Biochemist: The target is the type VI secretion system tube protein Hcp from Planctomycetota.

Target sequence: MSAFYVTITNSRGQQIKGDVEQEGREETIRGYAFSNRTTIPRHKDTGQPTGNRTHHPIVFSKHVDLSSPLLWEAMTRGETLQKVQFDFYMINKNGENERIYSITLEDAIIVEMQSEKADTAQATGTQAEDMREQLHFTYRTITWEHHGSTHTTSDSWDKS

Starting minibinder: SDDFEGLSPEQLPYAKQNAEIYAEFYGYARGVFERALAIGVSVEEALARAVQMLEWNGQSPENIEDIRRRLAALQ

This is the structural model for those sequences.
Amino acid sequence: MSAFYVTITNSRGQQIKGDVEQEGREETIRGYAFSNRTTIPRHKDTGQPTGNRTHHPIVFSKHVDLSSPLLWEAMTRGETLQKVQFDFYMINKNGENERIYSITLEDAIIVEMQSEKADTAQATGTQAEDMREQLHFTYRTITWEHHGSTHTTSDSWDKS
Amino acid sequence: SDDFEGLSPEQLPYAKQNAEIYAEFYGYARGVFERALAIGVSVEEALARAVQMLEWNGQSPENIEDIRRRLAALQ
């Protein structure tokens, strides 16, 4: 099962550190589930776009780690995080972990956060942690980058 | 007349989508507003933070002003 790694920079430019120990990704946050959705509202009379894009919050899940109390504090204080970077890895044909895709948020706000403890009585497979958190981020700027092709695009709504 | 009752089959999905987006972002904005108040931020600054988030996420000016008035009325 693939994982991705998250680097979060707080409002003061400091990393909110996670518990990853793997070489090359030390102190990042390990992520498991990810969702990104942008929609275009339509005028009810014509079906044509209204010109505004709606960026729904990015949602990801992580296990509870040393970043968890700091993220709860950032949420409860309404802190604007300078950067949240998601790095997606895949095993290449040489058996090496290769970063293939990145999503970077600038000026992110946690708008929802929840934690859940899974029932561990019948745990199966590779589940190592029994407590998970889900975070929802809004943002001013989003950048998508594909590293193999160097294709990059970004979107920002602050000038309208 | 009622917005949903007077709609054609072609209009109804767009109207429902727009209403769902409004409800979703009202919820996010209310959370931003209430959390700012909880840590002692002024009402005006808490409203400004909620409005800023709505602008960043592409909410229409009409929705933003309506949400702002609803949040202000909670006080």

Structural biologist: All structures and outcomes here are computed predictions, untested by experiment.

Biochemist: What does putting phenylalanine in place of the binder's Leu7 and valine in place of Gly58 do to binding?

Structural biologist: It impairs predicted binding, so the starting design remains our reference. Both are loop residues: Leu7 rests on target Lys44, and Gly58 grazes target Arg53 and Trp157. Valine could restrict its loop, but the variant has no reliable pose to show that.

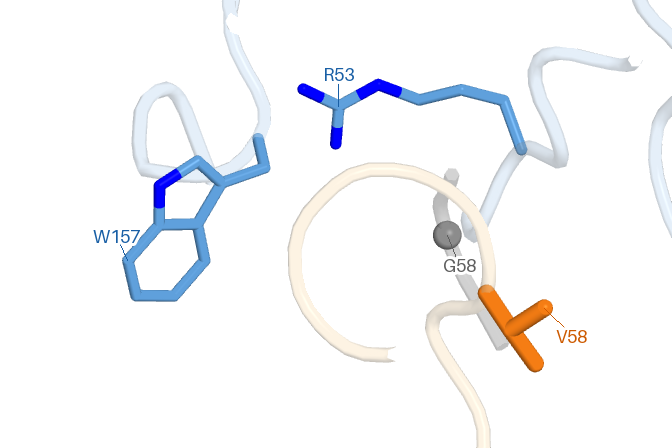
Valine in place of Gly58 near target Arg53 and Trp157, with old side chains gray, new ones orange and target residues blue. Throughout, dashed lines are the polar contacts of just the one model drawn; the text follows the consensus of the predictions, so the two can differ.

Biochemist: True or false: with histidine in place of Gln11 and serine in place of Asn57, the binder no longer binds as well.

Structural biologist: False; it is predicted to bind far better and becomes the reference. In the first helix, Gln11 hydrogen-bonds to target Asp45, whereas His11 bonds to the backbone of both Lys44 and Asp45 and touches Thr46. In the second helix, Ser57 keeps the backbone bond to target His55 but gives up Thr138. Histidine may suit that target loop, though neither mutation is isolated.

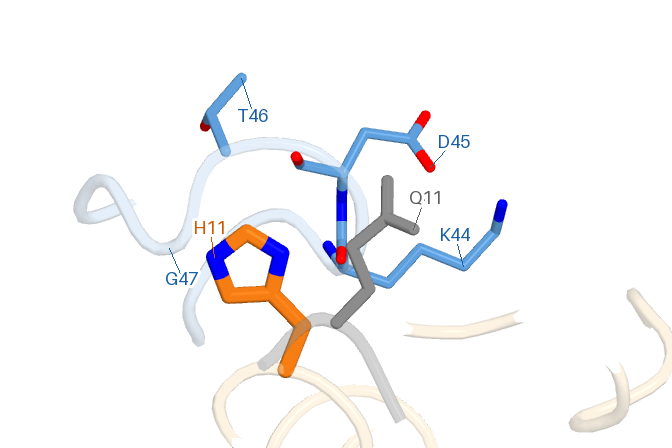
Histidine in place of Gln11, with target Lys44, Asp45, Thr46 and Gly47.

Biochemist: Can I order phenylalanine in place of Leu7 alone without worrying about losing binding?

Structural biologist: No, predicted binding drops. Leu7 only brushes target Lys44, but Phe7 finds no lasting contact, and binder His11 loses its bond to the Lys44 backbone. The larger ring may unsettle its neighbours.

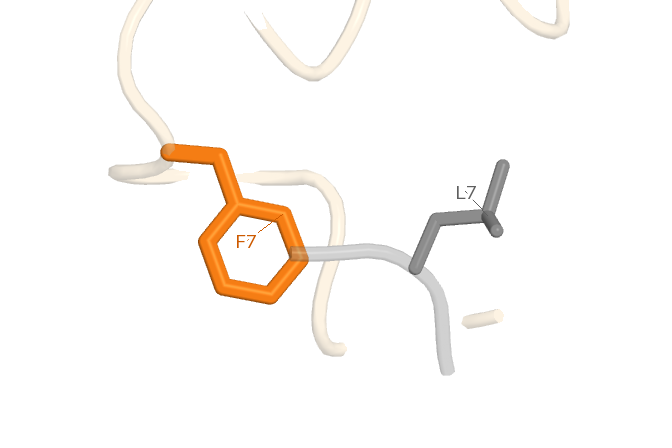
Phenylalanine in place of Leu7, with the old binder overlaid on the new pose and no target residue close enough to draw.

Biochemist: Does the grip weaken or strengthen with phenylalanine in place of both Leu7 and Ala15, glycine in place of Phe25 and glutamine in place of Arg35?

Structural biologist: It weakens greatly in the prediction, leaving no trustworthy pose. Along the first helix, Ala15 normally meets target Lys44, Phe25 covers target Thr54 and His56, and Arg35 bonds to the backbone of target Met75. Glycine can destabilize a helix and glutamine has less reach, but the blame cannot be divided.

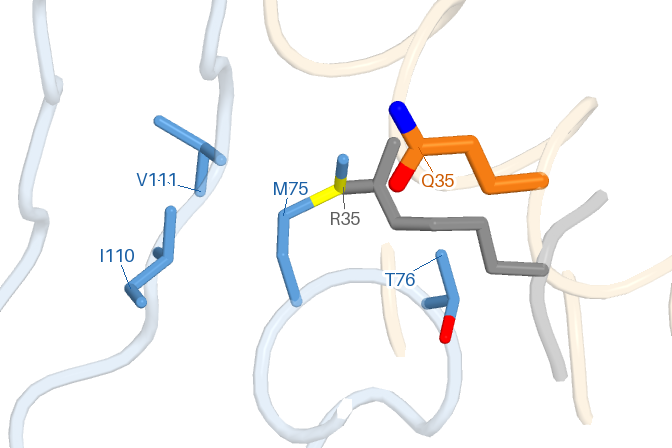
Glutamine in place of Arg35, with target Met75, Thr76, Ile110 and Val111.

Biochemist: Predict how arginine in place of Gln17 and phenylalanine in place of Met53 affect complex formation.

Structural biologist: It is predicted to be disfavoured. Met53 lies against target Thr138, and Phe53 adds Val111. However, where Gln17 skims target Thr39 and Pro41, Arg17 puts a positive charge near target Arg42. Binder His11 also loses target Lys44. These costs may outweigh the gains, which include a salt bridge from binder Glu24 to target Arg37.

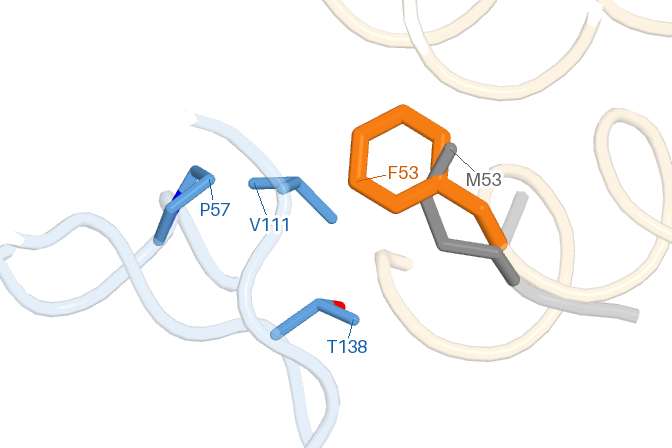
Phenylalanine in place of Met53, with target Pro57, Val111 and Thr138.

Biochemist: What follows from glutamate in place of Leu7, arginine in place of Asn18, lysine in place of Glu55 and isoleucine in place of Ser57?

Structural biologist: Decline, predicted to be steep, with no dependable pose. In the reference, Asn18 bonds to the backbone of target Arg42, Ser57 to that of target His55, and Glu55 leans on target Trp157. Arginine might be repelled by Arg42, though any of these mutations could contribute.

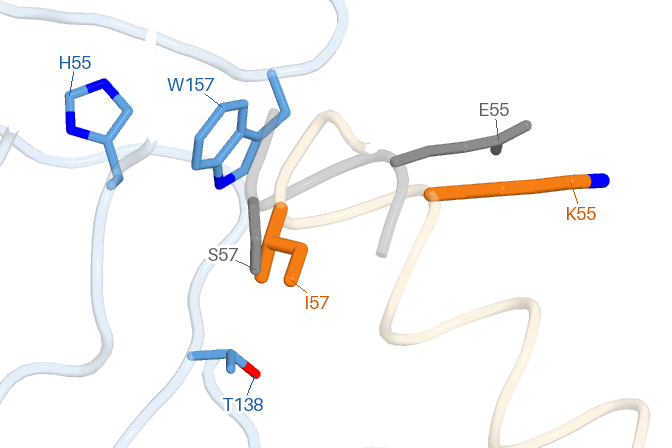
Isoleucine in place of Ser57 and lysine in place of Glu55, with target His55, Thr138 and Trp157.

Biochemist: Explain what phenylalanine in place of both Met53 and Trp56 does to binding.

Structural biologist: It severely impairs predicted binding, and the binder cannot be placed with confidence. Trp56 spreads across target Asp107, Tyr139, Arg140 and Trp157, which a smaller ring may fail to cover. Phe53 is compatible with a pose in an earlier variant, so suspicion leans toward losing the tryptophan.

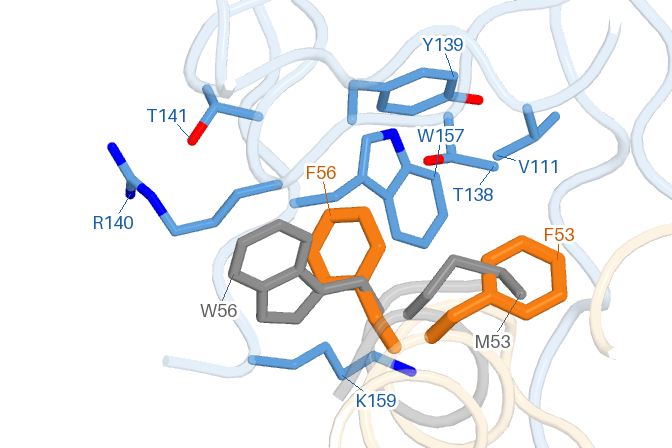
Phenylalanine in place of Met53 and Trp56, with target residues including Thr138, Tyr139, Arg140 and Trp157.

Biochemist: True or false: the binder does less well with aspartate in place of Ile21, arginine in place of Glu24, lysine in place of Arg30 and isoleucine in place of Glu55.

Structural biologist: False; predicted binding improves, and all four carry forward in the new reference. The contacts do not explain it. Asp21 keeps target His56 but loses Pro41, while Arg24 gives up glutamate's bond to His56 and sits near the like-charged target Arg37. Position 30 has no steady contact either way, and Ile55 only grazes target Trp157.

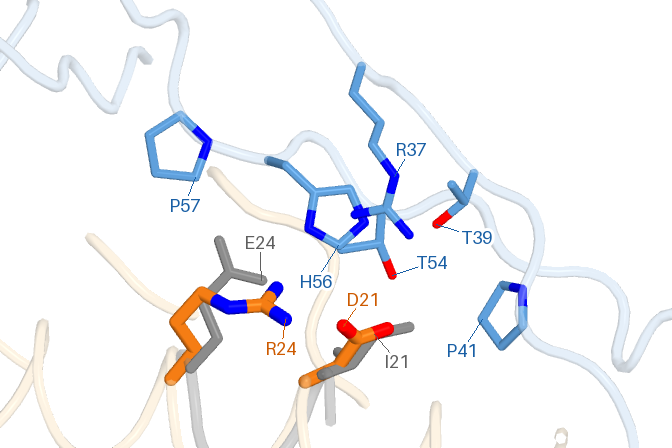
Aspartate in place of Ile21 and arginine in place of Glu24, with target residues including Arg37, Pro41 and His56.

Biochemist: Is it safe for binding to order arginine in place of Asn18 with tyrosine in place of Phe25?

Structural biologist: No, binding is expected to fall sharply, and no convincing pose emerges. Arg18 could spoil the backbone bond to target Arg42, and tyrosine's hydroxyl may not fit where Phe25 meets target Thr54 and His56.

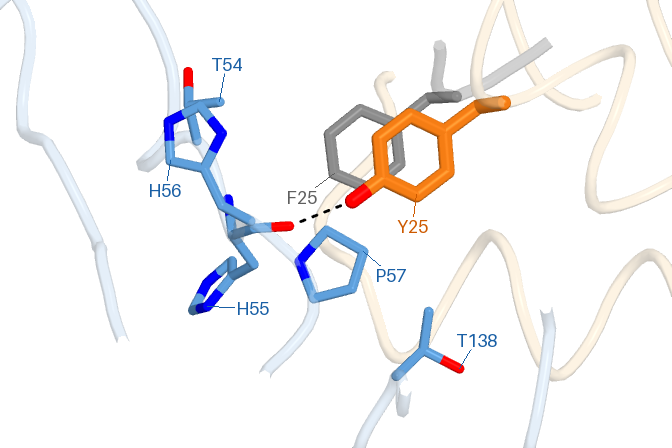
Tyrosine in place of Phe25, with target residues including Thr54, His56 and Pro57.

Biochemist: Does aspartate in place of Asn18 weaken or strengthen the grip?

Structural biologist: It weakens the modelled grip. Asp18 still bonds to the backbone of target Arg42 and adds packing on Pro41 and Arg42, while binder Trp56 gains target Asp158. The contacts leave the decline unexplained; perhaps a charge is costlier to bury here than a neutral amide.

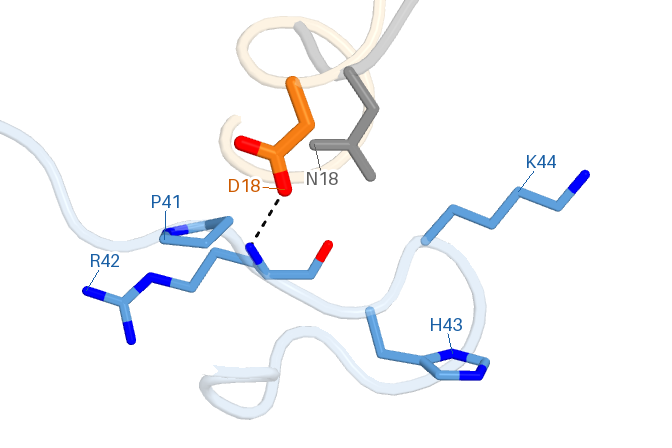
Aspartate in place of Asn18, with target Pro41, Arg42, His43 and Lys44.

Biochemist: What do you predict for the complex with tyrosine in place of Phe25 and leucine in place of Arg35?

Structural biologist: Its formation is predicted to be strongly disfavoured, with the pose uncertain. Leucine's side chain cannot reproduce arginine's hydrogen bond to the backbone of target Met75. Tyr25 again accompanies a large loss, but neither mutation appears alone.

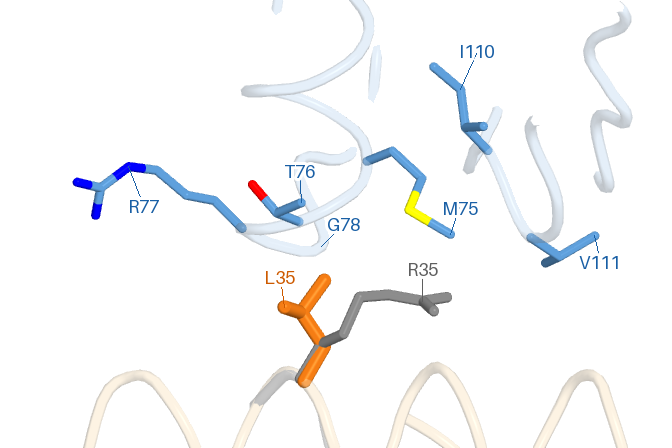
Leucine in place of Arg35, overlaid on the reference pose near target Met75, Thr76 and Val111.

Biochemist: Give me a verdict on serine in place of Arg24, asparagine in place of Met53, glutamate in place of Trp56 and aspartate in place of Gly58.

Structural biologist: Decline, and a large one in the prediction, which settles on no pose. Serine removes a positive charge near target Arg37, but Asn53 and Glu56 replace the greasy side chains covering target Thr138 and Tyr139. Glu56 could also be repelled by target Asp107.

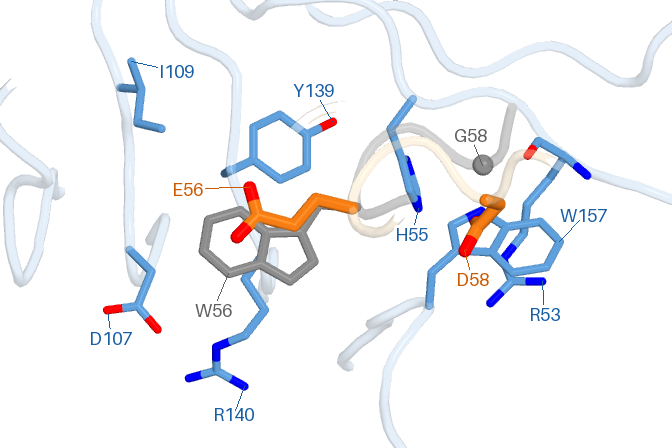
Glutamate in place of Trp56 and aspartate in place of Gly58, overlaid on the reference pose near target Arg53, Asp107, Tyr139 and Arg140.

Biochemist: How is binding affected by tyrosine in place of Ala15 and aspartate in place of Ile55?

Structural biologist: It is badly impaired in the model, though contacts change little. Tyr15 meets target Lys44 as alanine does, and Asp55 skims target Trp157 and now Lys159. Crowding at position 15, or aspartate's poor fit in a helix, might be responsible.

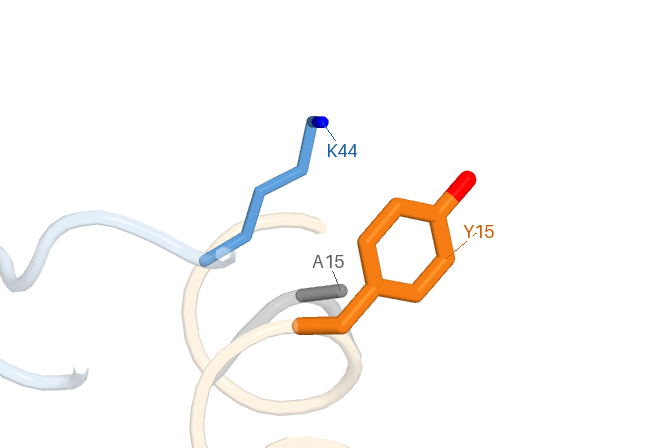
Tyrosine in place of Ala15, with target Lys44.

Biochemist: True or false: with leucine in place of Ala15 and aspartate in place of Asn18, the binder falls behind the reference.

Structural biologist: True, it is predicted to bind much less well. Leu15 still touches target Lys44, but Asp18 loses the bond to target Arg42, and binder Tyr14 leaves target Gly47. Asp18 alone keeps that bond and costs less, suggesting that leucine's bulk displaces this stretch.

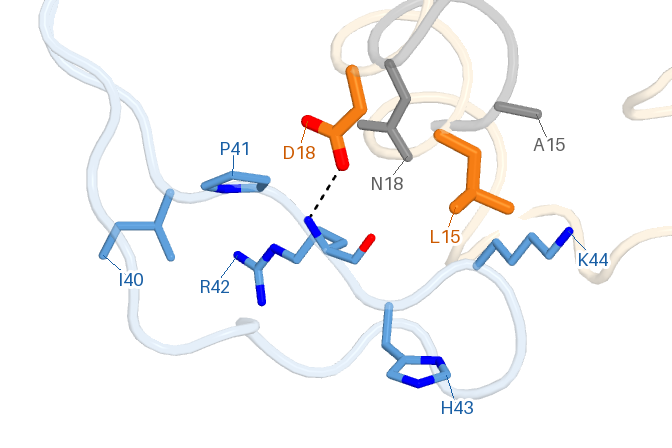
Leucine in place of Ala15 and aspartate in place of Asn18, with target residues including Pro41, Arg42 and Lys44.

Biochemist: Can I order aspartate in place of Asn18, phenylalanine in place of Arg24, glutamate in place of Arg35 and threonine in place of Ile55 and keep binding?

Structural biologist: No, predicted binding drops heavily, without a credible pose. Asp18 is already unfavourable alone, and glutamate cannot donate a hydrogen bond to the backbone of target Met75 as Arg35 does. The other mutations' effects are unresolved.

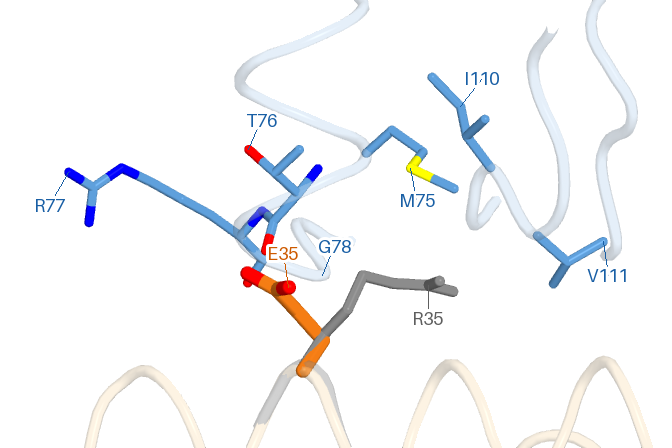
Glutamate in place of Arg35, overlaid on the reference pose near target Met75, Thr76 and Arg77.

Biochemist: Do glutamine in place of His11 and isoleucine in place of Asp21 loosen or tighten the grip?

Structural biologist: They loosen the predicted grip greatly. Both restore starting residues. Gln11 trades histidine's contact with target Gly47 for Lys44 and Asp45, including a backbone bond, and Ile21 touches target His56 just as aspartate does. The contacts offer no clear reason, but at least one of His11 and Asp21 appears important.

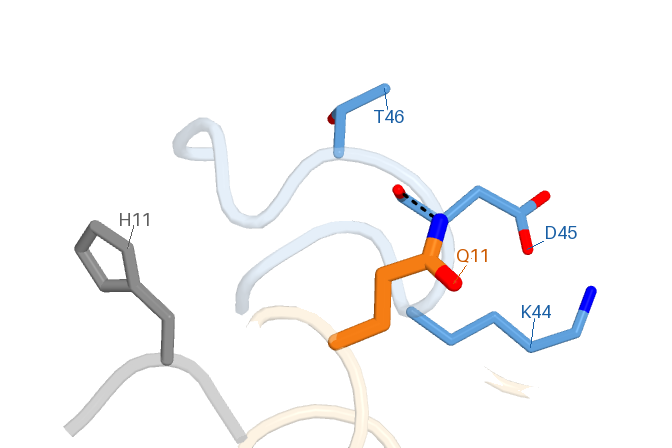
Glutamine in place of His11, with the old binder overlaid on the new pose near target Lys44, Asp45 and Thr46.

Biochemist: Predict the effect of methionine in place of Phe25 on complex formation.

Structural biologist: It is predicted to be favoured, and this variant becomes the reference. Phe25 presses on target Thr54 and His56, whereas Met25 only brushes them and Pro57. Binder Tyr28 gains packing on target Glu112 and His136, plus a hydrogen bond to His136, although binder His11 loses target Gly47 and Ala15 loses target Lys44. A flexible side chain may let the helix settle more comfortably.

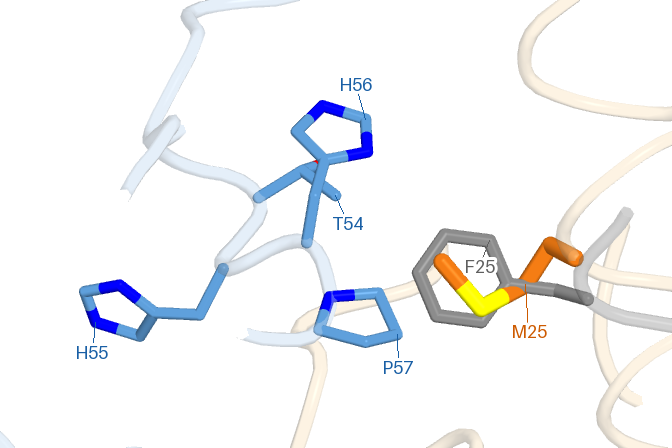
Methionine in place of Phe25, with target Thr54, His55, His56 and Pro57.

Biochemist: Which design is best overall?

Structural biologist: That last variant, predicted to bind far better than the start, with a confidently modelled interface. It carries His11, Asp21, Arg24, Met25, Lys30, Ile55 and Ser57.

Final sequence: SDDFEGLSPEHLPYAKQNAEDYARMYGYAKGVFERALAIGVSVEEALARAVQMLIWSGQSPENIEDIRRRLAALQ

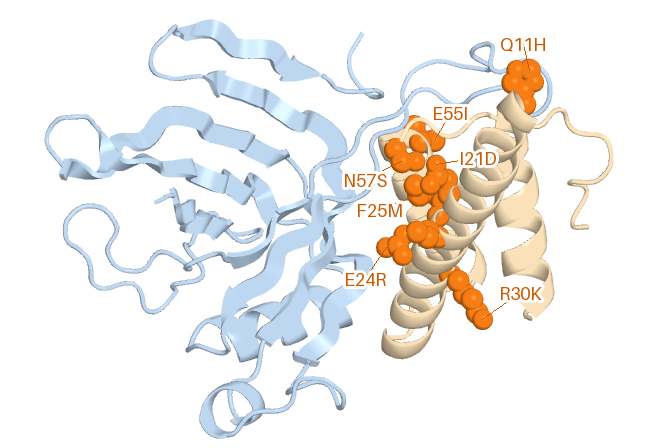
The final complex, with the target pale blue, the binder pale orange and side chains that differ from the start as orange spheres.

Biochemist: What does this target want from a binder?

Structural biologist: Along the first helix, the predictions favour polar groups that reach the target's backbone: His11 to Asp45 and Thr46, neutral Asn18 to Arg42, and the long Arg35 to Val111 in the final pose. There, acidic Asp21 also pairs with target Arg37, and aromatic Tyr14 rests on target Arg42 and Gly47. Position 15 seems best kept small, and position 25 prefers flexible methionine to phenylalanine.

The target's strands take larger or hydrophobic side chains: binder Tyr28, Val32 and Met53 gather around target Val111, and Trp56 covers target Ile109, Tyr139 and Arg140. Binder Ser57 holds a backbone bond to target His55.

The predictions argue against phenylalanine at binder position 7 and aspartate at 18. Less certainly, since these come only in combinations, they disfavour bulk at 15, arginine at 17 or 18, tyrosine or glycine at 25, and replacing Arg35, Trp56 or Gly58.